The target was the ferredoxin subunit of a nitrite reductase or ring-hydroxylating dioxygenase from Marinomonas: MLQLTRDEVEKIQTLSNEQNLTLTLNGTHILALKFNGQYHIYENHCPHLNKRLANDSIHCFDETFTLIECQFHSAQFHPTSGACVSGPCLGQSLKRYQLTEQEGQFYLLAT

The starting binder was an antibody Fv: VH: QVQLVQSGAEVKKPGASVKVSCKAFGYDSTSGVLHWVRQAPGQGLEWVGWIIPGIGLTNYAQKFQGRVTMTRDTSISTAYMELSRLRSDDTAVYYCARFVKGRNPKKIWGQGTMVTVSS VL: DIQMTQSPSSVSASVGDRVTIACRASESNVKYLNWYQQRPGKAPQLLIYAISKLQSGVPSRFSGSGSGTDFTLTINSLQPEDFATYYCQQLNSRQSTFGGGTKLEIK

Modelled complex:
């Protein structure tokens, strides 16, 4: 669906644990993070409010680096699934993506 | 208005336990991270541990591991810290504190609970 | 747990002075670094969070910086209300630790 450059893929794949980065791909805001040694990719958008979860100044984690936490209304999400675990977004999840390679090109596919 | 209100002062004998409460007003008590911090008279701040109220997950400072238990009851917006096998050097003011997000992000402290351990 | 060494333990200064307070971590796994001000008989108040971000309502004369194991609070042009005790606090995914404190006294 959304195409990435090789440099963007490398940035995701070289994240350190408990770090995140943000990208914009064809107007879609993307949040990539590494948690417990694995990277996970979400839309950079809180389901309850149309607000970004992270930017250049604000990382996506709570202060203990255990959950993804919205900076505006305190909704918390599991880092490995995107499922809301507390706050006003209960029953909702972050939109999740999977990095895939097709014929030497890299894409994010919604899952 | 956002605030944290703690239970009243306690006097305990060595070997007893104490349970301090921290009730939240004016915000979603299931969100964020709640810290417990103590300060012995004339001494610096000491981190005791945290609880993530939404999922009940805790972490404790190594020196308190095995003696402290942090819990919460989300139905009454209240968190608890229980410290067992009290010693005289546990005499301190115990604070709960959390960072409240939103337009004006700020750290909120409870008023503190004096716990005195003496024979 | 990460130990935080705070220096100096006390400093004498005059109104209008610039003061720098340092914290050094025993390891580089510091993810979050906060600075607090505490006046006698009161709960601590957050000044700076995430190394360099001012809490809402904190005067711009306060600033924080640092990385790795070395962190600094700077107070430019001291005011009478700045005479207090200052603490750093580190957090990572497992634990938190406070520095030993710095008492800032009027000269």
């Amino acid at each position: 669906m959304l195409q990435l450059t090789r440099d963007e893929v490398e940035k995701i794949q070289t994240l350190s644990n408990e770090q995140n980065l943000t990208l914009t791909l064809n107007g879609t805001h993307i949040l990539a993070l590494k948690f417990n040694g694995q990277y996970h990719i979400y839309e950079n958008h809180c389901p309850h409010l149309n607000k970004r979860l992270a930017n250049d100044s604000i990382h996506c984690f709570d202060e203990t680096f255990t959950l993804i936490e919205c900076q505006f209304h305190s909704a918390q999400f599991h880092p490995t699934s995107g499922a809301c675990v507390s706050g006003p977004c209960l029953g909702q999840s972050l939109k999740r993506y999977q990095l895939t390679e097709q014929e030497g090109q890299f894409y994010l596919l919604a899952t | 208005q956002v605030q944290l209100v703690q239970s009243g002062a306690e006097v305990k004998k060595p070997g007893a336990s104490v349970k301090v409460s921290c009730k939240a007003f004016g915000y979603d008590s299931t969100s964020g991270v709640l810290h417990w911090v103590r300060q012995a008279p004339g001494q610096g701040l000491e981190w005791v541990g945290w609880i993530i109220p939404g999922i009940g997950l805790t972490n404790y400072a190594q020196k308190f591991q095995g003696r402290v238990t942090m819990t919460r009851d989300t139905s009454i917006s209240t968190a608890y810290m229980e410290l067992s096998r009290l010693r005289s050097d546990d005499t301190a003011v115990y604070y709960c504190a959390r960072f409240v997000k939103g337009r004006n992000p700020k750290k909120i402290w409870g008023q503190g609970t004096m716990v005195t351990v003496s024979s | 747990d990460i130990q935080m060494t705070q220096s100096p333990s006390s400093v004498s200064a005059s109104v209008g002075d610039r003061v720098t307070i340092a914290c050094r971590a025993s390891e580089s796994n510091v993810k979050y670094l906060n600075w607090y001000q505490q006046r006698p008989g009161k709960a601590p108040q957050l000044l700076i969070y995430a190394i360099s971000k001012l809490q809402s309502g904190v005067p711009s004369r306060f600033s924080g910086s640092g990385s790795g194991t070395d962190f600094t609070l700077t107070i430019n042009s001291l005011q009478p209300e700045d005479f207090a005790t200052y603490y750093c606090q580190q957090l990572n995914s497992r634990q938190s630790t406070f520095g030993g404190g710095t008492k800032l006294e009027i000269k």

The site centred on target residues S57 to Q76, a stretch of loops and short strands carrying the acidic D62, E63 and E69, with further contacts near E18 and V85. Binder residues are labelled heavy or light, and numbering is sequential along each chain. All structures and outcomes were predicted computationally, and none was tested in the laboratory. Each candidate was built on, and compared with, the best design so far, termed the incumbent.

## Candidate 1

Heavy G32→E + light K53→S was predicted to impair binding severely. Heavy G32 in CDR-H1 had lain beside target E69 and Q76, while light K53 in CDR-L2 had hydrogen-bonded to the target S57 backbone. The candidate could not be placed reliably. A glutamate near E69 may have caused crowding and repulsion, although its effect could not be separated from the loss of the lysine.

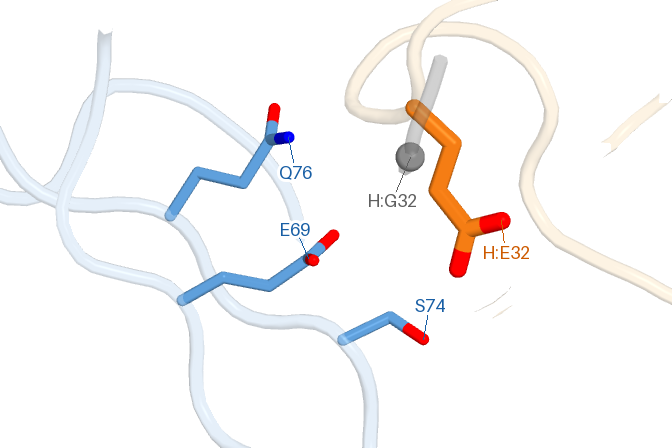
Heavy G32→E is overlaid on the earlier pose, with the old residue gray, the new side chain orange and target E69, S74 and Q76 blue. These views use one predicted model apiece and draw its polar contacts as dashes; some don't hold up in repeat predictions, and the text doesn't count them.

## Candidate 2

Heavy I55→L + heavy K101→R left predicted binding essentially unchanged, and the incumbent was retained. In CDR-H2, leucine rested against target L67 and V85 as isoleucine had. In CDR-H3, arginine still lay against target E69 and Q71 but exchanged the E69 salt bridge for a hydrogen bond to the target F61 backbone. Gains and losses may have cancelled.

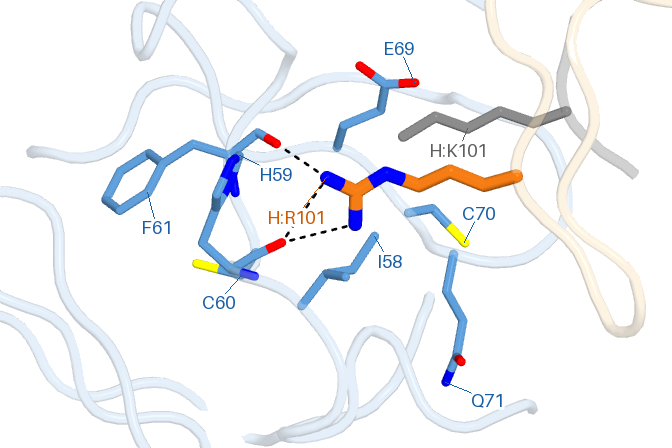
Heavy K101→R is shown with target F61, E69 and Q71.

## Candidate 3

Heavy I52→V was expected to give a weaker binder. This CDR-H2 isoleucine had packed against target T66, whereas valine only grazed T66, L67 and Q76. Both side chains are branched and nonpolar, so the extra carbon of isoleucine probably supplied the reach needed for a close fit.

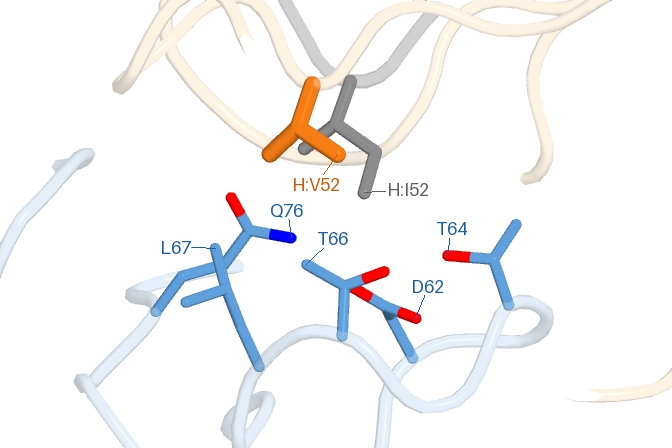
Heavy I52→V is shown with target T66, L67 and Q76.

## Candidate 4

Heavy V33→A + heavy I55→L was predicted to impair binding. Heavy V33 in CDR-H1 had nestled against target D62, E63 and T64, but alanine kept only a faint contact with T64. Heavy L55 met target L67 without V85, and the backbone hydrogen bond between heavy G102 and target Q71 disappeared. Because the leucine had been tolerated in candidate 2, shortening the valine was the likelier cause.

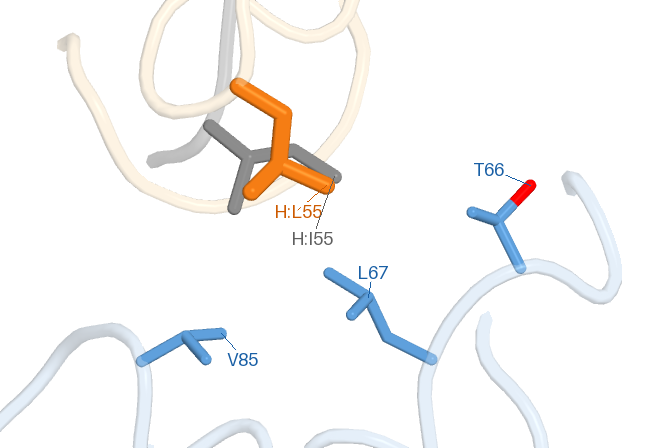
Heavy I55→L appears beside target T66, L67 and V85.

## Candidate 5

With heavy S31→R + heavy V33→L, the Fv was expected to be a much weaker binder. The serine had contacted target S74 and the valine the D62–T64 loop, but no dependable complex emerged once both were enlarged. CDR-H1 may have lacked room for one or both replacements.

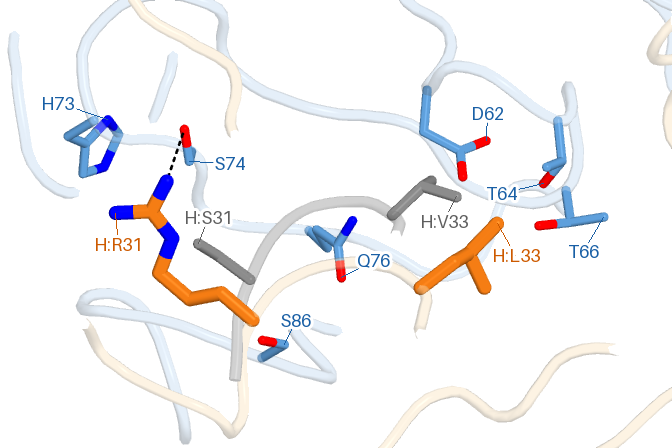
Heavy S31→R + heavy V33→L is shown with target D62, T64 and S74.

## Candidate 6

Heavy V33→R alone was predicted to impair binding greatly. Arginine might seem suited to target D62 and E63, against which the valine had rested, yet the candidate had no well-defined position on the target. A close steric fit probably mattered more here than complementary charge.

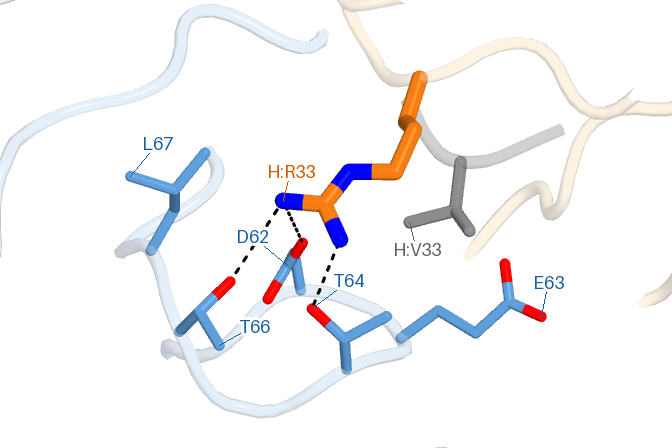
Heavy V33→R appears with target D62, E63 and T64.

## Candidate 7

A far weaker binder was expected from heavy G54→E. This CDR-H2 glycine had sat just within reach of target V85 and S86, and the complex with glutamate could not be modelled with confidence. The added side chain may have collided with the target or disturbed a turn that relied on the flexibility of glycine.

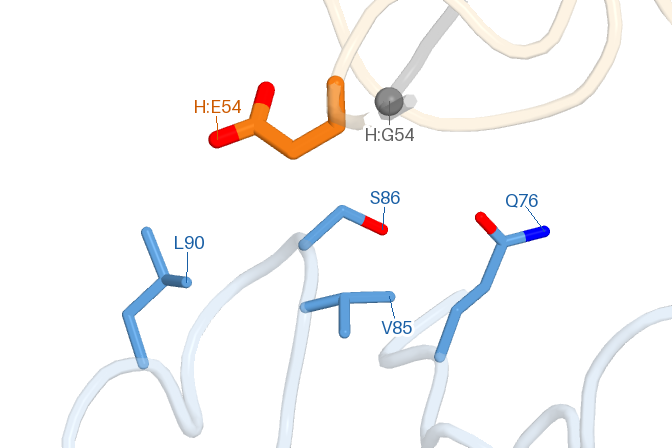
Heavy G54→E is drawn with target Q76, V85 and S86.

## Candidate 8

Heavy S31→G + heavy K101→R was predicted to improve binding, and the candidate became the incumbent. Arginine again hydrogen-bonded to the target F61 backbone, this time keeping the E69 salt bridge as well as the packing against E69 and Q71. Its broad guanidinium group can serve several acceptors at once. Glycine loosened the contact with target S74, and light S93 lost a hydrogen bond to target E18. Removing the serine may have let the arginine settle more favorably, but neither mutation was tested alone.

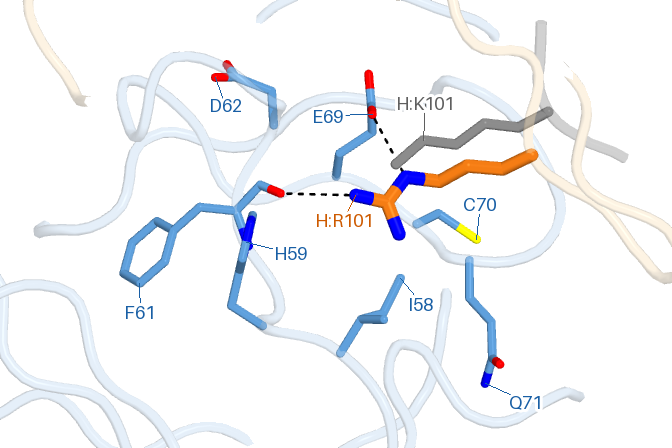
Heavy K101→R is drawn with target F61, D62, E69 and Q71.

## Candidate 9

Heavy V33→H + light L91→R was predicted to impair binding sharply. The valine had packed against target D62 and T64, and the CDR-L3 leucine against target E63. No trustworthy arrangement was obtained with the larger, polar replacements, which again suggested limited space around this acidic loop.

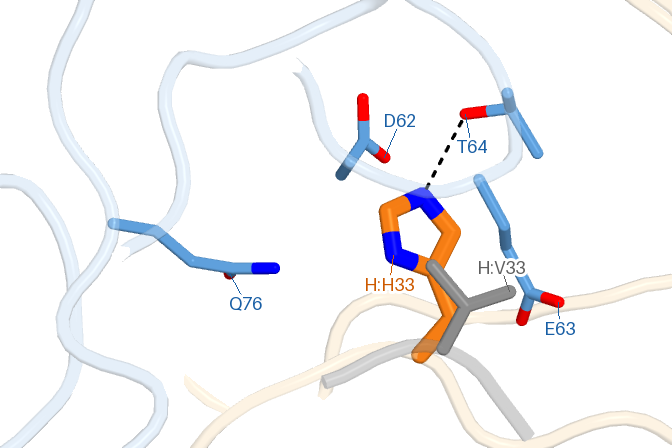
Heavy V33→H is shown with target D62, E63 and T64.

## Candidate 10

The candidate carrying heavy G31→A + heavy R101→L was expected to be a much weaker binder. Alanine restored packing against target S74, and leucine still touched target E69 and Q71. However, a hydrocarbon side chain could form neither the E69 salt bridge nor the hydrogen bond to the F61 backbone, and those losses plausibly outweighed the added packing.

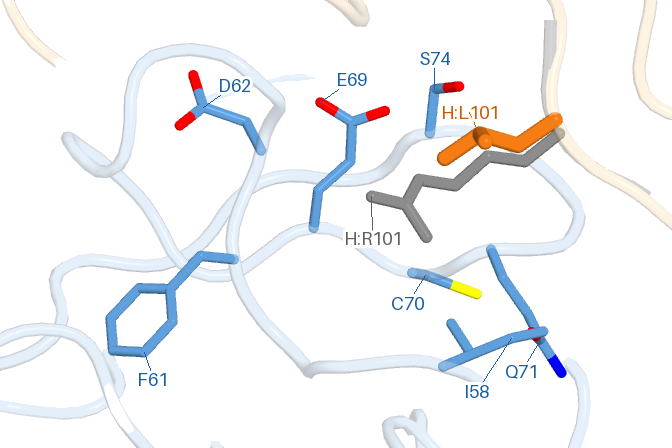
Heavy R101→L appears among target F61, E69, Q71 and S74.

## Candidate 11

Heavy F99→H + heavy R101→L was predicted to impair binding. In CDR-H3, histidine made only marginal contact with target E63, as phenylalanine had, while leucine again gave up the polar bonds of arginine. Heavy V33 and H35 gained packing against E63. The setback was smaller than in candidate 10, but the shared mutation pointed to a need for a cationic hydrogen-bond donor at heavy 101.

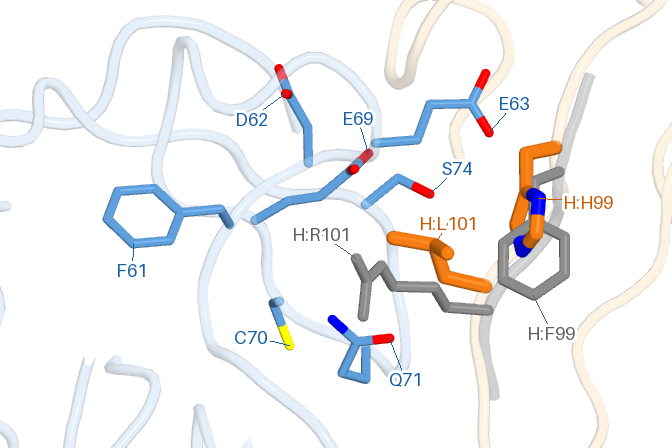
Heavy F99→H + heavy R101→L is shown with target F61, E63 and E69.

## Candidate 12

Heavy I52→V, now made on the candidate 8 background, was again expected to yield a weaker binder. Packing against target T66 gave way to glancing contacts with D62, T64, L67 and Q76. Heavy L57 took up contact with T66 and heavy D28 hydrogen-bonded to the target A75 backbone, apparently without making up for the shorter side chain.

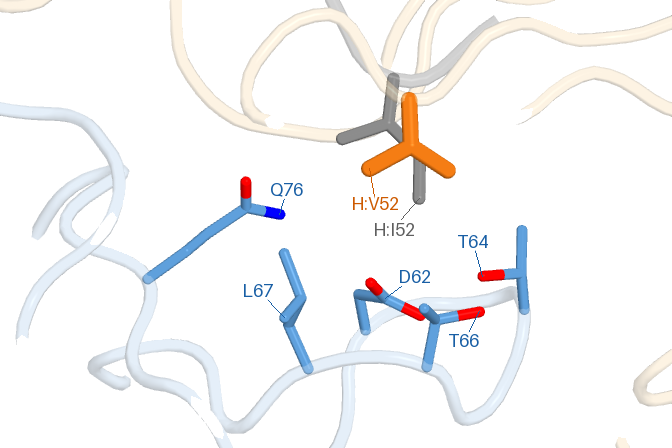
Heavy I52→V is drawn with target T64, T66 and L67.

## Candidate 13

Light Y32→Q + light N92→M was predicted neither to improve nor to impair binding appreciably, and it was not kept. The CDR-L1 tyrosine had leaned on target H59 and E63, whereas glutamine hydrogen-bonded to the E63 backbone and met target F65. Methionine in CDR-L3 lost the slight contacts that asparagine had made with target E63–F65. One set of interactions seemed to have substituted for the other.

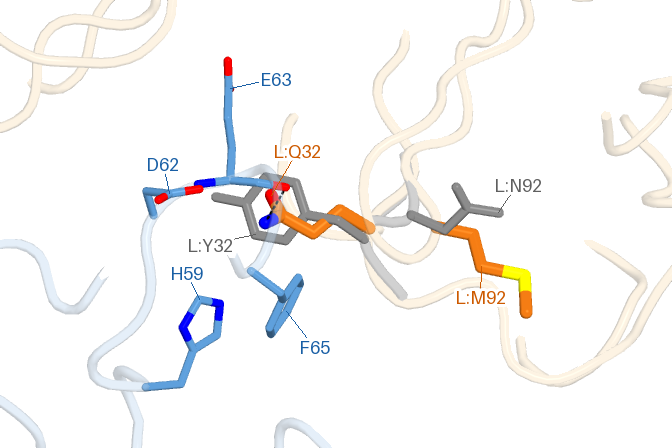
Light Y32→Q + light N92→M appears with target H59, E63 and F65.

## Candidate 14

Heavy Y27→S was expected to give a binder of similar strength, so the incumbent stood. The CDR-H1 tyrosine had packed against target H73, and serine made no lasting contact. Heavy R101 gained a hydrogen bond to the target H59 backbone. The aromatic contact was therefore probably either dispensable or offset by this bond.

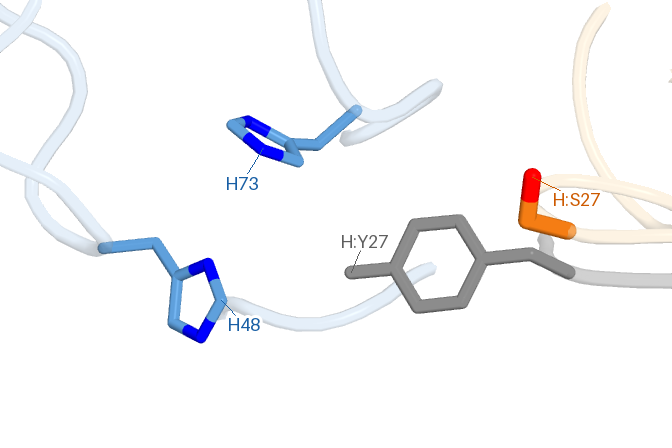
Heavy Y27→S is shown with target H48 and H73.

## Candidate 15

Light N92→S was predicted to improve binding and was carried forward. Serine, like asparagine, only skimmed target E63, T64 and F65, so its own contacts did not explain the gain. Hydrogen bonds appeared elsewhere, from light S93 to target E18, from light K31 to the target N17 backbone and from heavy R101 to the target H59 backbone. The smaller residue may have helped the surrounding loops to seat.

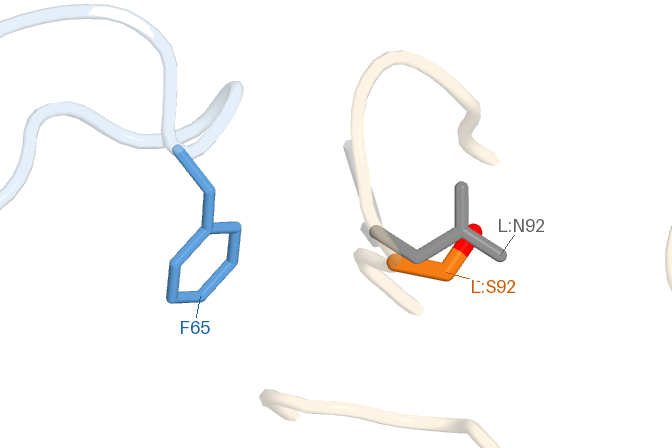
Light N92→S appears beside target F65.

## Candidate 16

From heavy I52→V + light I51→A, a weaker binder was expected. Valine once more loosened the packing against target T66. Light position 51 in CDR-L2 had no persistent target contact with either side chain, yet light K31 lost its bond to target N17, and light R94 its bonds to target T64 and T66. The earlier single mutants implicated the valine, although an indirect effect of the alanine remained possible.

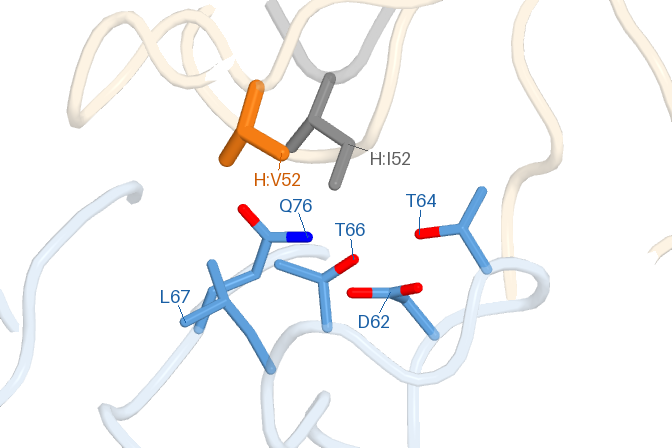
Heavy I52→V appears among target T64, T66, L67 and Q76.

## Candidate 17

Heavy F99→L + light R94→K was predicted to improve binding, and both mutations entered the incumbent. Leucine packed against target E63, as phenylalanine had by this stage. In CDR-L3, lysine preserved the backbone pairing with target T64 and the hydrogen bond to T66. Heavy R101 gained packing against target F72 and S74, while heavy Y27 lost contact with target H73 and heavy D28 its bonds to S74. The unchanged contacts at the mutated positions left the gain unexplained, and neither mutation could be credited alone.

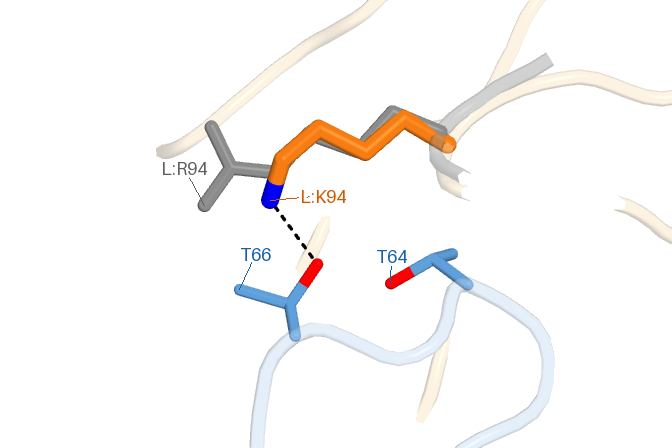
Light R94→K is drawn with target T64 and T66.

## The resulting design

Candidate 17 was the best design overall and was expected to be a much stronger binder than the starting Fv. It combined heavy S31→G + heavy F99→L + heavy K101→R + light N92→S + light R94→K, and its interface was modelled with confidence.

Its sequence was: VH: QVQLVQSGAEVKKPGASVKVSCKAFGYDSTGGVLHWVRQAPGQGLEWVGWIIPGIGLTNYAQKFQGRVTMTRDTSISTAYMELSRLRSDDTAVYYCARLVRGRNPKKIWGQGTMVTVSS VL: DIQMTQSPSSVSASVGDRVTIACRASESNVKYLNWYQQRPGKAPQLLIYAISKLQSGVPSRFSGSGSGTDFTLTINSLQPEDFATYYCQQLSSKQSTFGGGTKLEIK

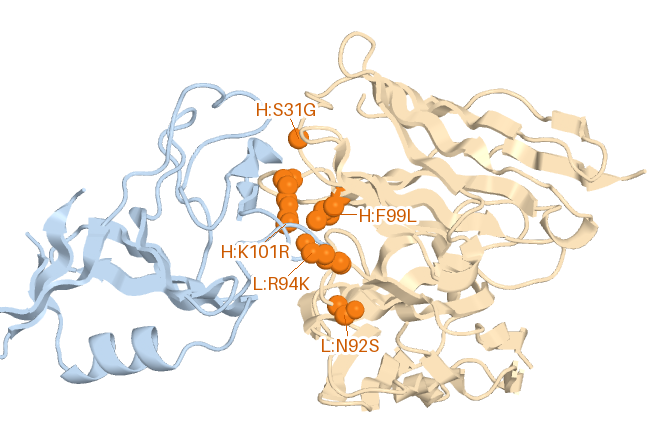
The whole final complex is shown with the target pale blue, the binder pale orange and the side chains that differ from the start as orange spheres.

The predictions favored a close fit around the target D62–L67 loop. Heavy V33, W50, I52, I55 and L99 supplied the packing, while heavy H35 and K107 met target E63 with a hydrogen bond and a salt bridge, respectively. Heavy 52 appeared to need the full length of isoleucine, whereas heavy 55 seemed to tolerate leucine. Compact, branched valine was preferred at heavy 33: every candidate with a smaller or larger residue there fared worse, although only arginine was tested alone.

Around this core, the predictions favored positive side chains within reach of carboxylates. Heavy R101 paired with target E69 and engaged Q71, F72 and S74, while light K31 paired with target E18, assisted by a hydrogen bond from light S93. Backbone hydrogen bonds tied heavy G102 to target Q71 and light K94 to target T64. At light 92, the small serine was preferred despite making little direct contact.

The changes to avoid, on these predictions, were shortening heavy I52, replacing heavy V33 and putting glutamate at heavy G54. Paired mutations also cautioned against leucine at heavy 101 and, less directly, against large charged residues at heavy 31, heavy 32 and light 91. Acidic as the site was, positive charge appeared to help only where the side chain carrying it had room to fit.